User: An arginine on a loop of my target, a DNA primase/nucleoside triphosphatase C-terminal domain-containing protein from Enterobacterales, meets two helices of a 71-residue minibinder.

Target: MIIRHLLNEFADQNKAKKLLQAQRDSNEALSVKCHSDPLYNFCAYLVSLGEELGMKMGTKNIYPRAPRIYLYHAYLSFMEAYGFERPLTLTKFGDSLPKVMQEYKKDYRKFKTKKGYYYNVNLTDDANEWLPAVPEHLNK

Starting binder: SIEELRREFADLVAEILNSTDNRKYRRSVARDVAYAIAELAFADDDEDREHVLRFYMQRLRMIYRRVLRSQ

Predicted complex (target, then binder):
Amino acid sequence: MIIRHLLNEFADQNKAKKLLQAQRDSNEALSVKCHSDPLYNFCAYLVSLGEELGMKMGTKNIYPRAPRIYLYHAYLSFMEAYGFERPLTLTKFGDSLPKVMQEYKKDYRKFKTKKGYYYNVNLTDDANEWLPAVPEHLNK
Amino acid sequence: SIEELRREFADLVAEILNSTDNRKYRRSVARDVAYAIAELAFADDDEDREHVLRFYMQRLRMIYRRVLRSQ
């Protein structure tokens, strides 16, 4: 009776330990990629939005730069702020971003409005460390 | 309505600023408010204005969660 109870208790504990270890291993792998790969580091600043709300992709030819509006501008501003060279082209950035967001388990989808396509993401407030303090569009 | 969203935005700003004296959080709020005002000034219609308000309210809620967590 009591020995069987202890064995069942150990089996449940082992199941819980395996689940916690798997979660820990996944987090450790992502932490390593975040440190070593600028795109993973950038995506750590992104949060998914649950409604049709978000950022436009943009291009580097849009001036002035607006990293709170355009996702690619945010990426470029991040790369510059941390001294990363050779940012991905827009095409490679757009192609790579869904995979990285999937690895973070962050929803990443495009939605259409009458103003064009948006992506369901925003920047966390930690991004304020590298985002401009003053709106560039007001200075026109 | 756009008028309801504007009021909700202002109430959220006030609620955050009344909840903390921390200069870092208050500066983050001020920056997001300034950007929201800038984007509202260039919005073409109420749909755009609603998008801007909801977008920056999401940013403000992230700050507020940080404020509450830090207390």

How do they fit together?

Model: That arginine, target Arg68, touches binder Asp32 and Tyr35 on helix 2 and Tyr56 on helix 3. Helix 2 also covers the target loop around Pro135, while helix 3 lies across target Leu53 and Asn122. All structures and binding outcomes here are computed predictions, not laboratory measurements.

User: What does changing binder tyrosine 35 to tryptophan do?

Model: It is predicted to boost binding, and this mutant becomes the current lead. Tryptophan gives up tyrosine's hydrogen bonds to target Arg68 and the Val134 backbone, keeps the one to the Pro132 backbone, and extends its packing to Ala66 and Pro132. The broader ring probably covers this proline-rich surface better.

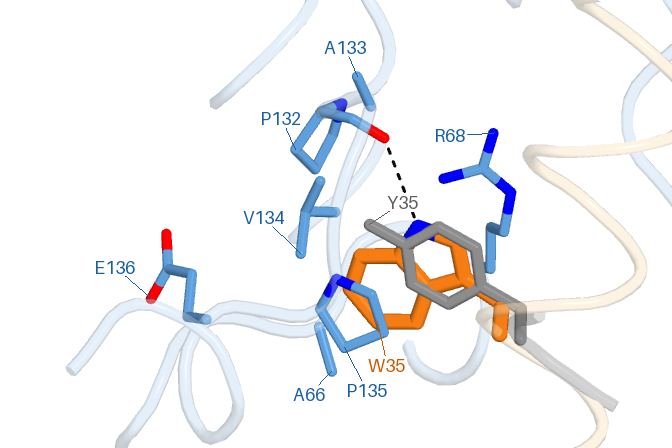
Binder tyrosine 35 (gray) to tryptophan (orange), with target residues including Arg68, Pro132 and Pro135 in blue. The close-ups each come from a single predicted structure, whose polar contacts are dashed; the text goes by what most predictions agree on, which may be fewer bonds.

User: What about arginine 31 to valine with arginine 59 to tyrosine?

Model: This pair is predicted to diminish binding sharply. In the current lead, binder Arg31 hydrogen-bonds to the backbone of target Asn128, and binder Arg59 to target Asn122 and the Leu123 backbone. The mutant cannot be placed reliably on the target, so its contacts are unknown, and neither substitution can be singled out.

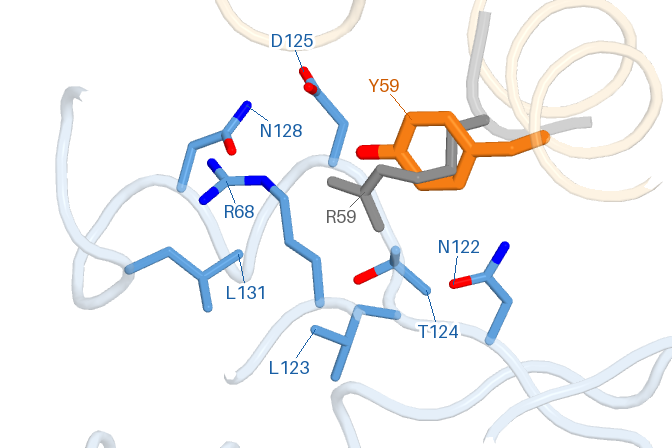
Arginine 59 to tyrosine, near target Arg68, Asn122 and Asn128.

User: And alanine 34 to isoleucine with phenylalanine 42 to arginine?

Model: Predicted binding gets a boost, so both helix 2 substitutions join the current lead. Position 34 only grazes target Pro135 either way, while position 42 leaves target His137 to brush Tyr63 and Pro64. Binder Trp35 gains a hydrogen bond to the target's Ala133 backbone, so the benefit may be indirect.

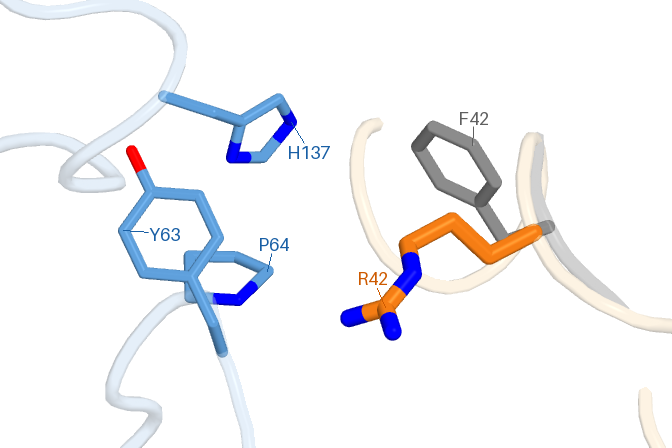
Phenylalanine 42 to arginine, with target Tyr63, Pro64 and His137.

User: How does aspartate 44 to tyrosine fare with phenylalanine 55 to tyrosine?

Model: Together they are predicted to diminish binding greatly. The binder's loop loses the salt bridge from Asp44 to target Lys115. On helix 3, Tyr55 adds hydrogen bonds to target Asn122 and the Arg68 backbone but loses Ile69. Either the missing charge or a hydroxyl in a partly nonpolar site could be responsible.

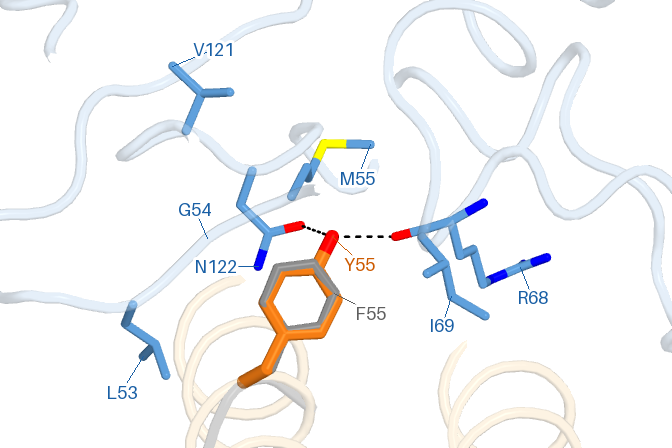
Phenylalanine 55 to tyrosine, among target Leu53, Arg68, Ile69 and Asn122.

User: Suppose aspartate 32 goes to glutamate and glutamate 39 to tryptophan?

Model: Binding is predicted to diminish steeply. Binder Glu32 preserves the salt bridge to target Arg68, and binder Trp39 reaches beyond target Ile69 to Ala66 and Tyr70. These added contacts do not explain the decline.

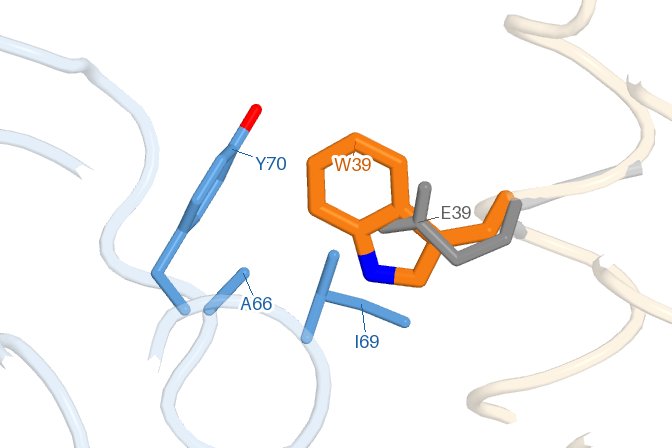
Glutamate 39 to tryptophan, beside target Ala66, Ile69 and Tyr70.

User: What follows from aspartate 48 to serine plus phenylalanine 55 to tryptophan?

Model: The prediction is diminished binding. Binder Ser48 replaces a salt bridge to target Lys115 with a hydrogen bond, and binder Asp44 loses its bridge too. The larger ring at 55 reaches target Leu49 but leaves Ile69, while binder His51 lets go of target Leu53 and Gly54. Lost charge pairing and crowding are both plausible causes.

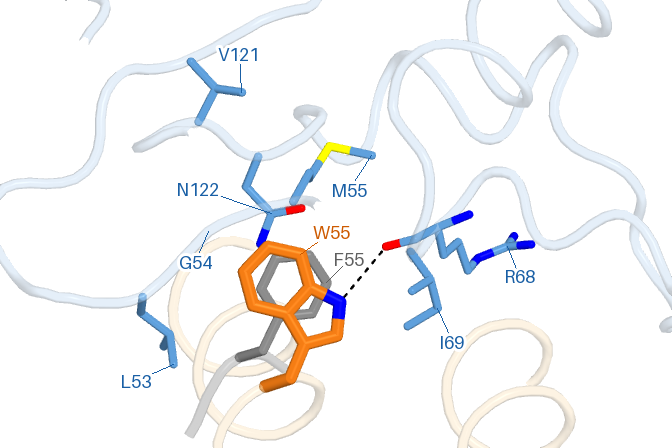
Phenylalanine 55 to tryptophan, with target Leu53, Gly54, Ile69 and Asn122.

User: And tyrosine 56 to valine with methionine 62 to asparagine?

Model: Predicted binding is about unchanged, and the current lead stays. Position 56 loses its contact with target Arg68 and Ile69, and position 62 withdraws from target Asn122 and Thr124, just skimming Val47. Those contacts may matter little, or binder Arg31 may compensate by engaging target Asn128.

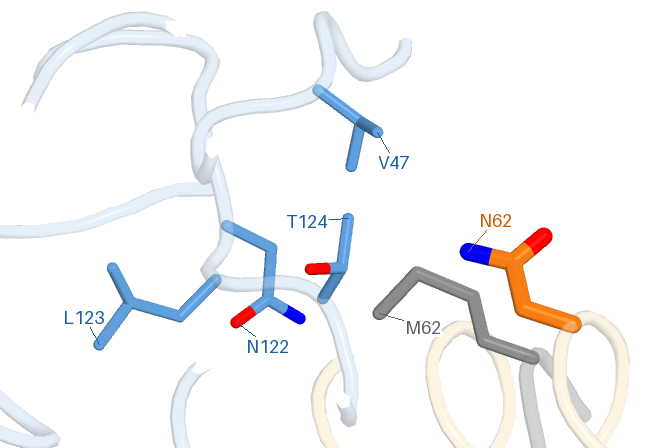
Methionine 62 to asparagine, near target Val47, Asn122 and Thr124.

User: What if tyrosine 25 to histidine accompanies phenylalanine 55 to tyrosine?

Model: That is predicted to diminish binding severely. Position 25 loses only a faint touch on target Asp125, while binder Tyr55 again gains hydrogen bonds and leaves target Ile69. Two large setbacks sharing Tyr55 cast suspicion on its hydroxyl, which is costly to strip of water, although neither mutant isolates it.

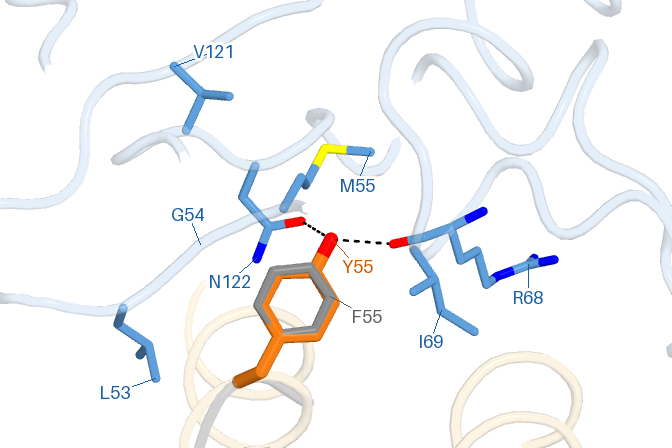
Phenylalanine 55 to tyrosine, beside target Met55, Arg68, Ile69 and Asn122.

User: How about arginine 42 to asparagine with methionine 62 to isoleucine?

Model: These are predicted to diminish binding. The shorter Asn42 loses arginine's light contact with target Tyr63 and Pro64. Where methionine rests against target Val47, Asn122 and Thr124, isoleucine merely brushes Val47 and Asp125. Reduced reach at either position might account for it.

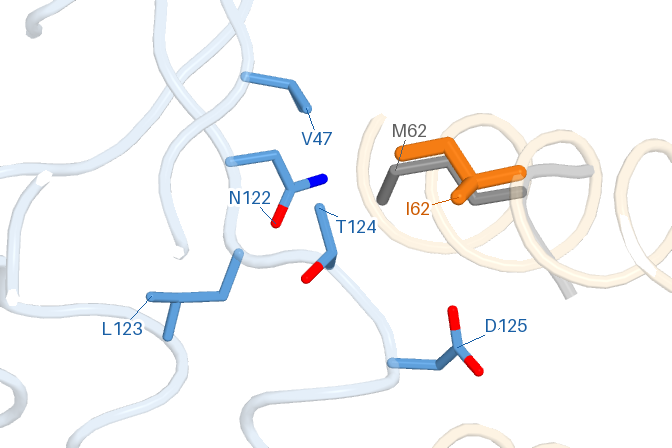
Methionine 62 to isoleucine, with target Val47, Asn122 and Asp125.

User: What happens with isoleucine 37 to glycine and glutamate 39 to aspartate?

Model: The pair is predicted to boost binding and is carried into the current lead. Position 37 has no lasting target contact before or after, and either acid at 39 lies against target Ile69. Nearby, binder Ala38 now meets target Pro135, and binder Arg42 hydrogen-bonds to the target's Pro64 backbone. Glycine usually destabilizes helices, but this pair may let helix 2 settle differently.

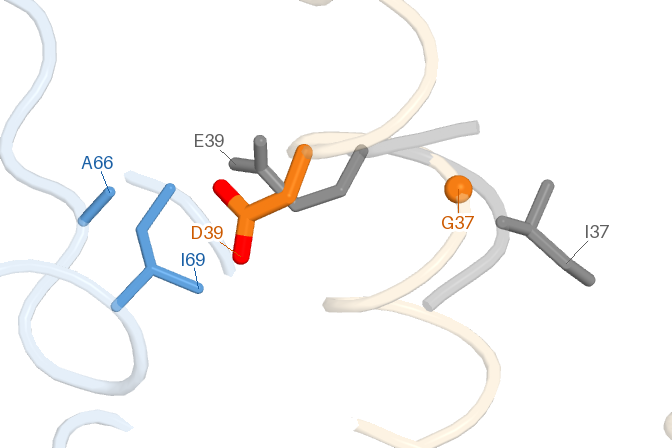
Glutamate 39 to aspartate and isoleucine 37 to glycine, with target Ala66 and Ile69.

User: And isoleucine 34 to threonine with aspartate 39 to glycine?

Model: Modelled binding diminishes greatly. Binder Thr34 still touches target Pro135, but glycine loses target Ile69. The salt bridge from binder Asp32 to target Arg68 also goes, as does the hydrogen bond from binder Ser28 to target Asn128. Another glycine so near Gly37 may loosen helix 2 too much.

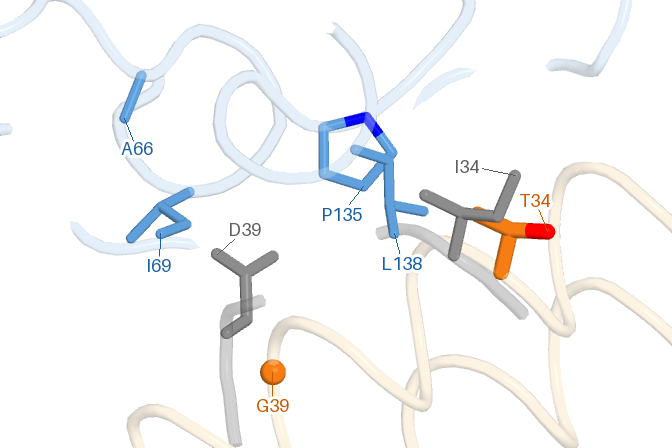
Isoleucine 34 to threonine and aspartate 39 to glycine, near target Ile69 and Pro135.

User: What does arginine 59 to asparagine do alone?

Model: It is predicted to diminish binding, even though it removes a positive charge beside target Arg68. Asparagine still hydrogen-bonds to target Asn122, but loses the bond to the Leu123 backbone and the packing against Arg68 and Asn122. Arginine's reach apparently outweighs the repulsion.

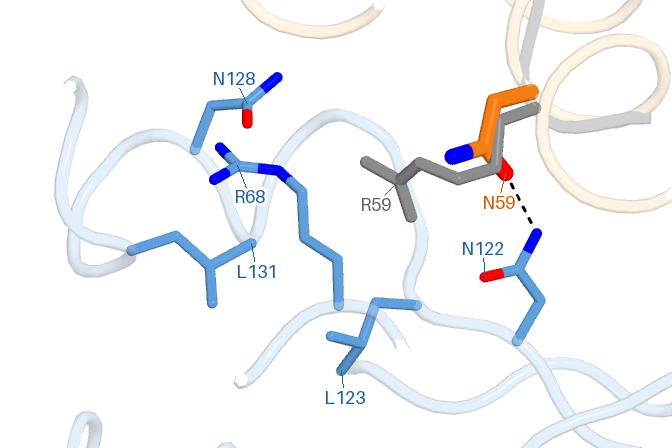
Arginine 59 to asparagine, among target Arg68, Asn122 and Leu123.

User: And phenylalanine 55 to valine?

Model: Predicted binding holds about level, so the current lead keeps phenylalanine. Valine retains target Leu53 and Ile69 and makes a backbone hydrogen bond to Asn122, while giving up Gly54, Met55 and Arg68. Binder Val52 also comes against target Ile69. Nonpolar character seems more important here than an aromatic ring.

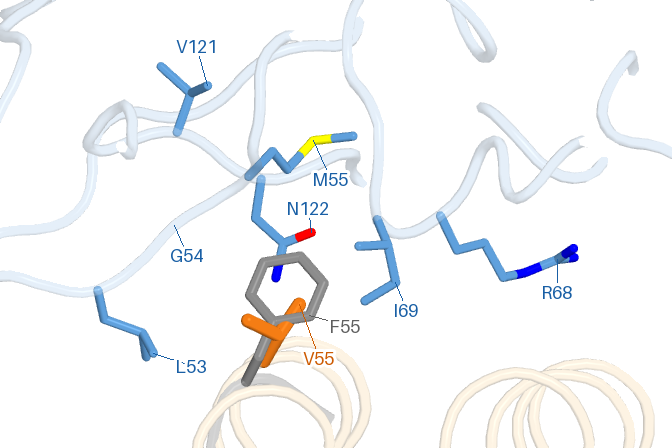
Phenylalanine 55 to valine, with target Leu53, Ile69 and Asn122.

User: What about combining phenylalanine 55 to valine with methionine 62 to isoleucine?

Model: Little change in binding is predicted, and neither substitution is kept. Valine again holds target Ile69, while position 62 trades packing against target Asn122 for glancing contacts with Val47 and the stretch from Asn122 to Asp125. This tolerance hints that losing binder Arg42 hurts the earlier Ile62 mutant, though the backgrounds differ.

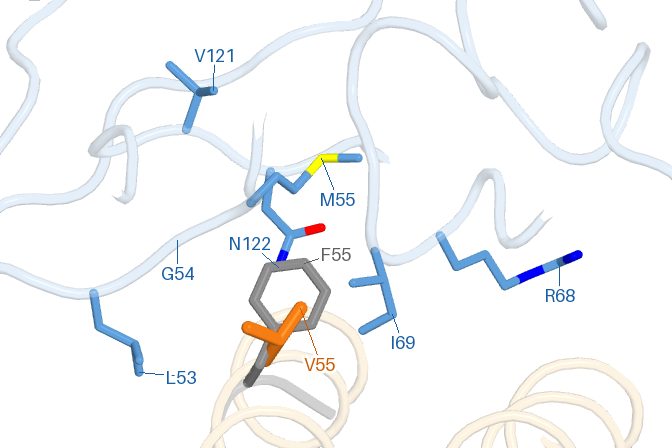
Phenylalanine 55 to valine, beside target Gly54, Ile69 and Asn122.

User: How does isoleucine 63 to leucine compare?

Model: It leaves predicted binding essentially the same, and the current lead stands. Both side chains lean on target Asp125 from helix 3, suggesting that their branching matters little.

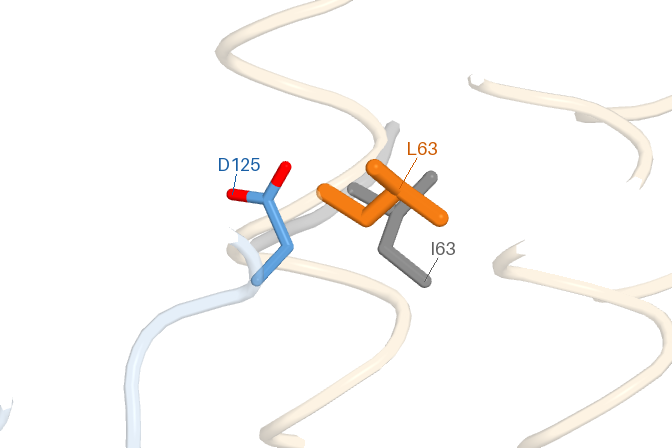
Isoleucine 63 to leucine, next to target Asp125.

User: What about aspartate 39 to tryptophan?

Model: This substitution alone is predicted to diminish binding sharply. Tryptophan still touches target Ile69, but binder Asp32 loses its salt bridge to target Arg68, and binder Trp35 loses packing against target Pro67 and Pro132. The bulk, or the loss of an acid near target Arg68, may be the cause, and either would fit the earlier Trp39 mutant.

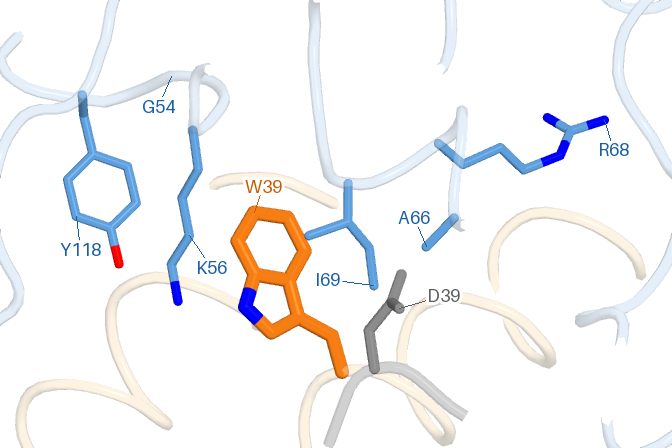
Aspartate 39 to tryptophan, among target Ala66, Arg68 and Ile69.

User: And tyrosine 56 to phenylalanine with arginine 59 to asparagine?

Model: Greatly diminished binding is the prediction. Binder Phe56 stays against target Arg68, Asn59 again misses the target's Leu123 backbone, and binder Phe55 loses target Arg68 and Ile69. The drop exceeds that for Asn59 alone, so the Tyr56 hydroxyl seems to matter in this setting, although its own contacts do not show why.

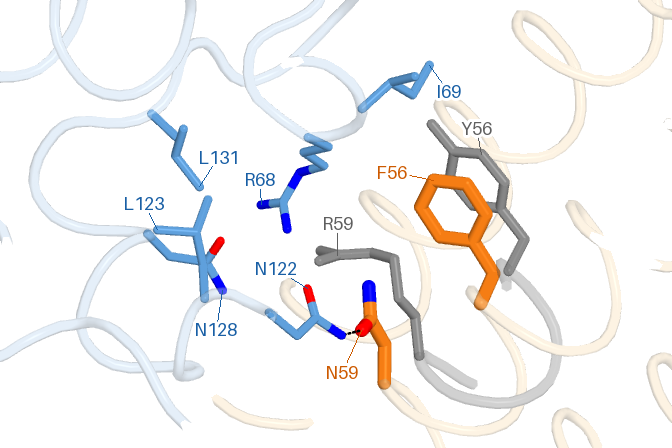
Arginine 59 to asparagine and tyrosine 56 to phenylalanine, with target Arg68, Ile69 and Asn122.

User: Which design comes out best overall?

Model: The current lead, which is predicted to bind far better than the start. It carries alanine 34 to isoleucine, tyrosine 35 to tryptophan, isoleucine 37 to glycine, glutamate 39 to aspartate and phenylalanine 42 to arginine, and its interface is modelled with confidence.

Final binder: SIEELRREFADLVAEILNSTDNRKYRRSVARDVIWAGADLARADDDEDREHVLRFYMQRLRMIYRRVLRSQ

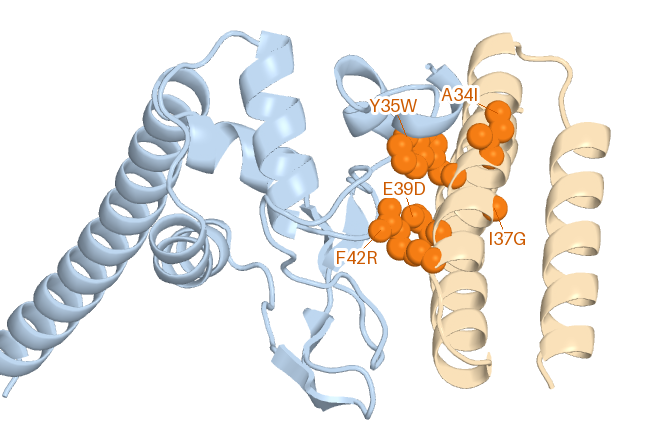
The final complex, with the target pale blue, the binder pale orange and side chains that differ from the start as orange spheres.

User: So what does this target want from a binder?

Model: On helix 2, the predictions favor tryptophan at 35, lying against target Arg68 and the loop from Pro132 to Pro135. They also favor an acid at 39 beside target Ile69. Binder Ile34 with Arg42, and Gly37 with Asp39, are supported only as pairs.

On helix 3, they favor arginine at 59 reaching target Asn122 and Leu123, and a nonpolar residue at 55, either phenylalanine or valine. The best design also pairs binder Asp32 with target Arg68, binder Asp44 and Asp45 with target Lys115, and binder Arg66 with target Asp125 and Asp126, though no mutant isolates these charges. Binder positions 62 and 63 appear more forgiving.

The predictions argue against tryptophan at 39 and asparagine at 59 and, less certainly, against glycine at 39, tyrosine or tryptophan at 55, and removing the acids facing target Lys115. Extra contacts alone are a poor guide to predicted binding, so each substitution needs checking for what it disturbs elsewhere.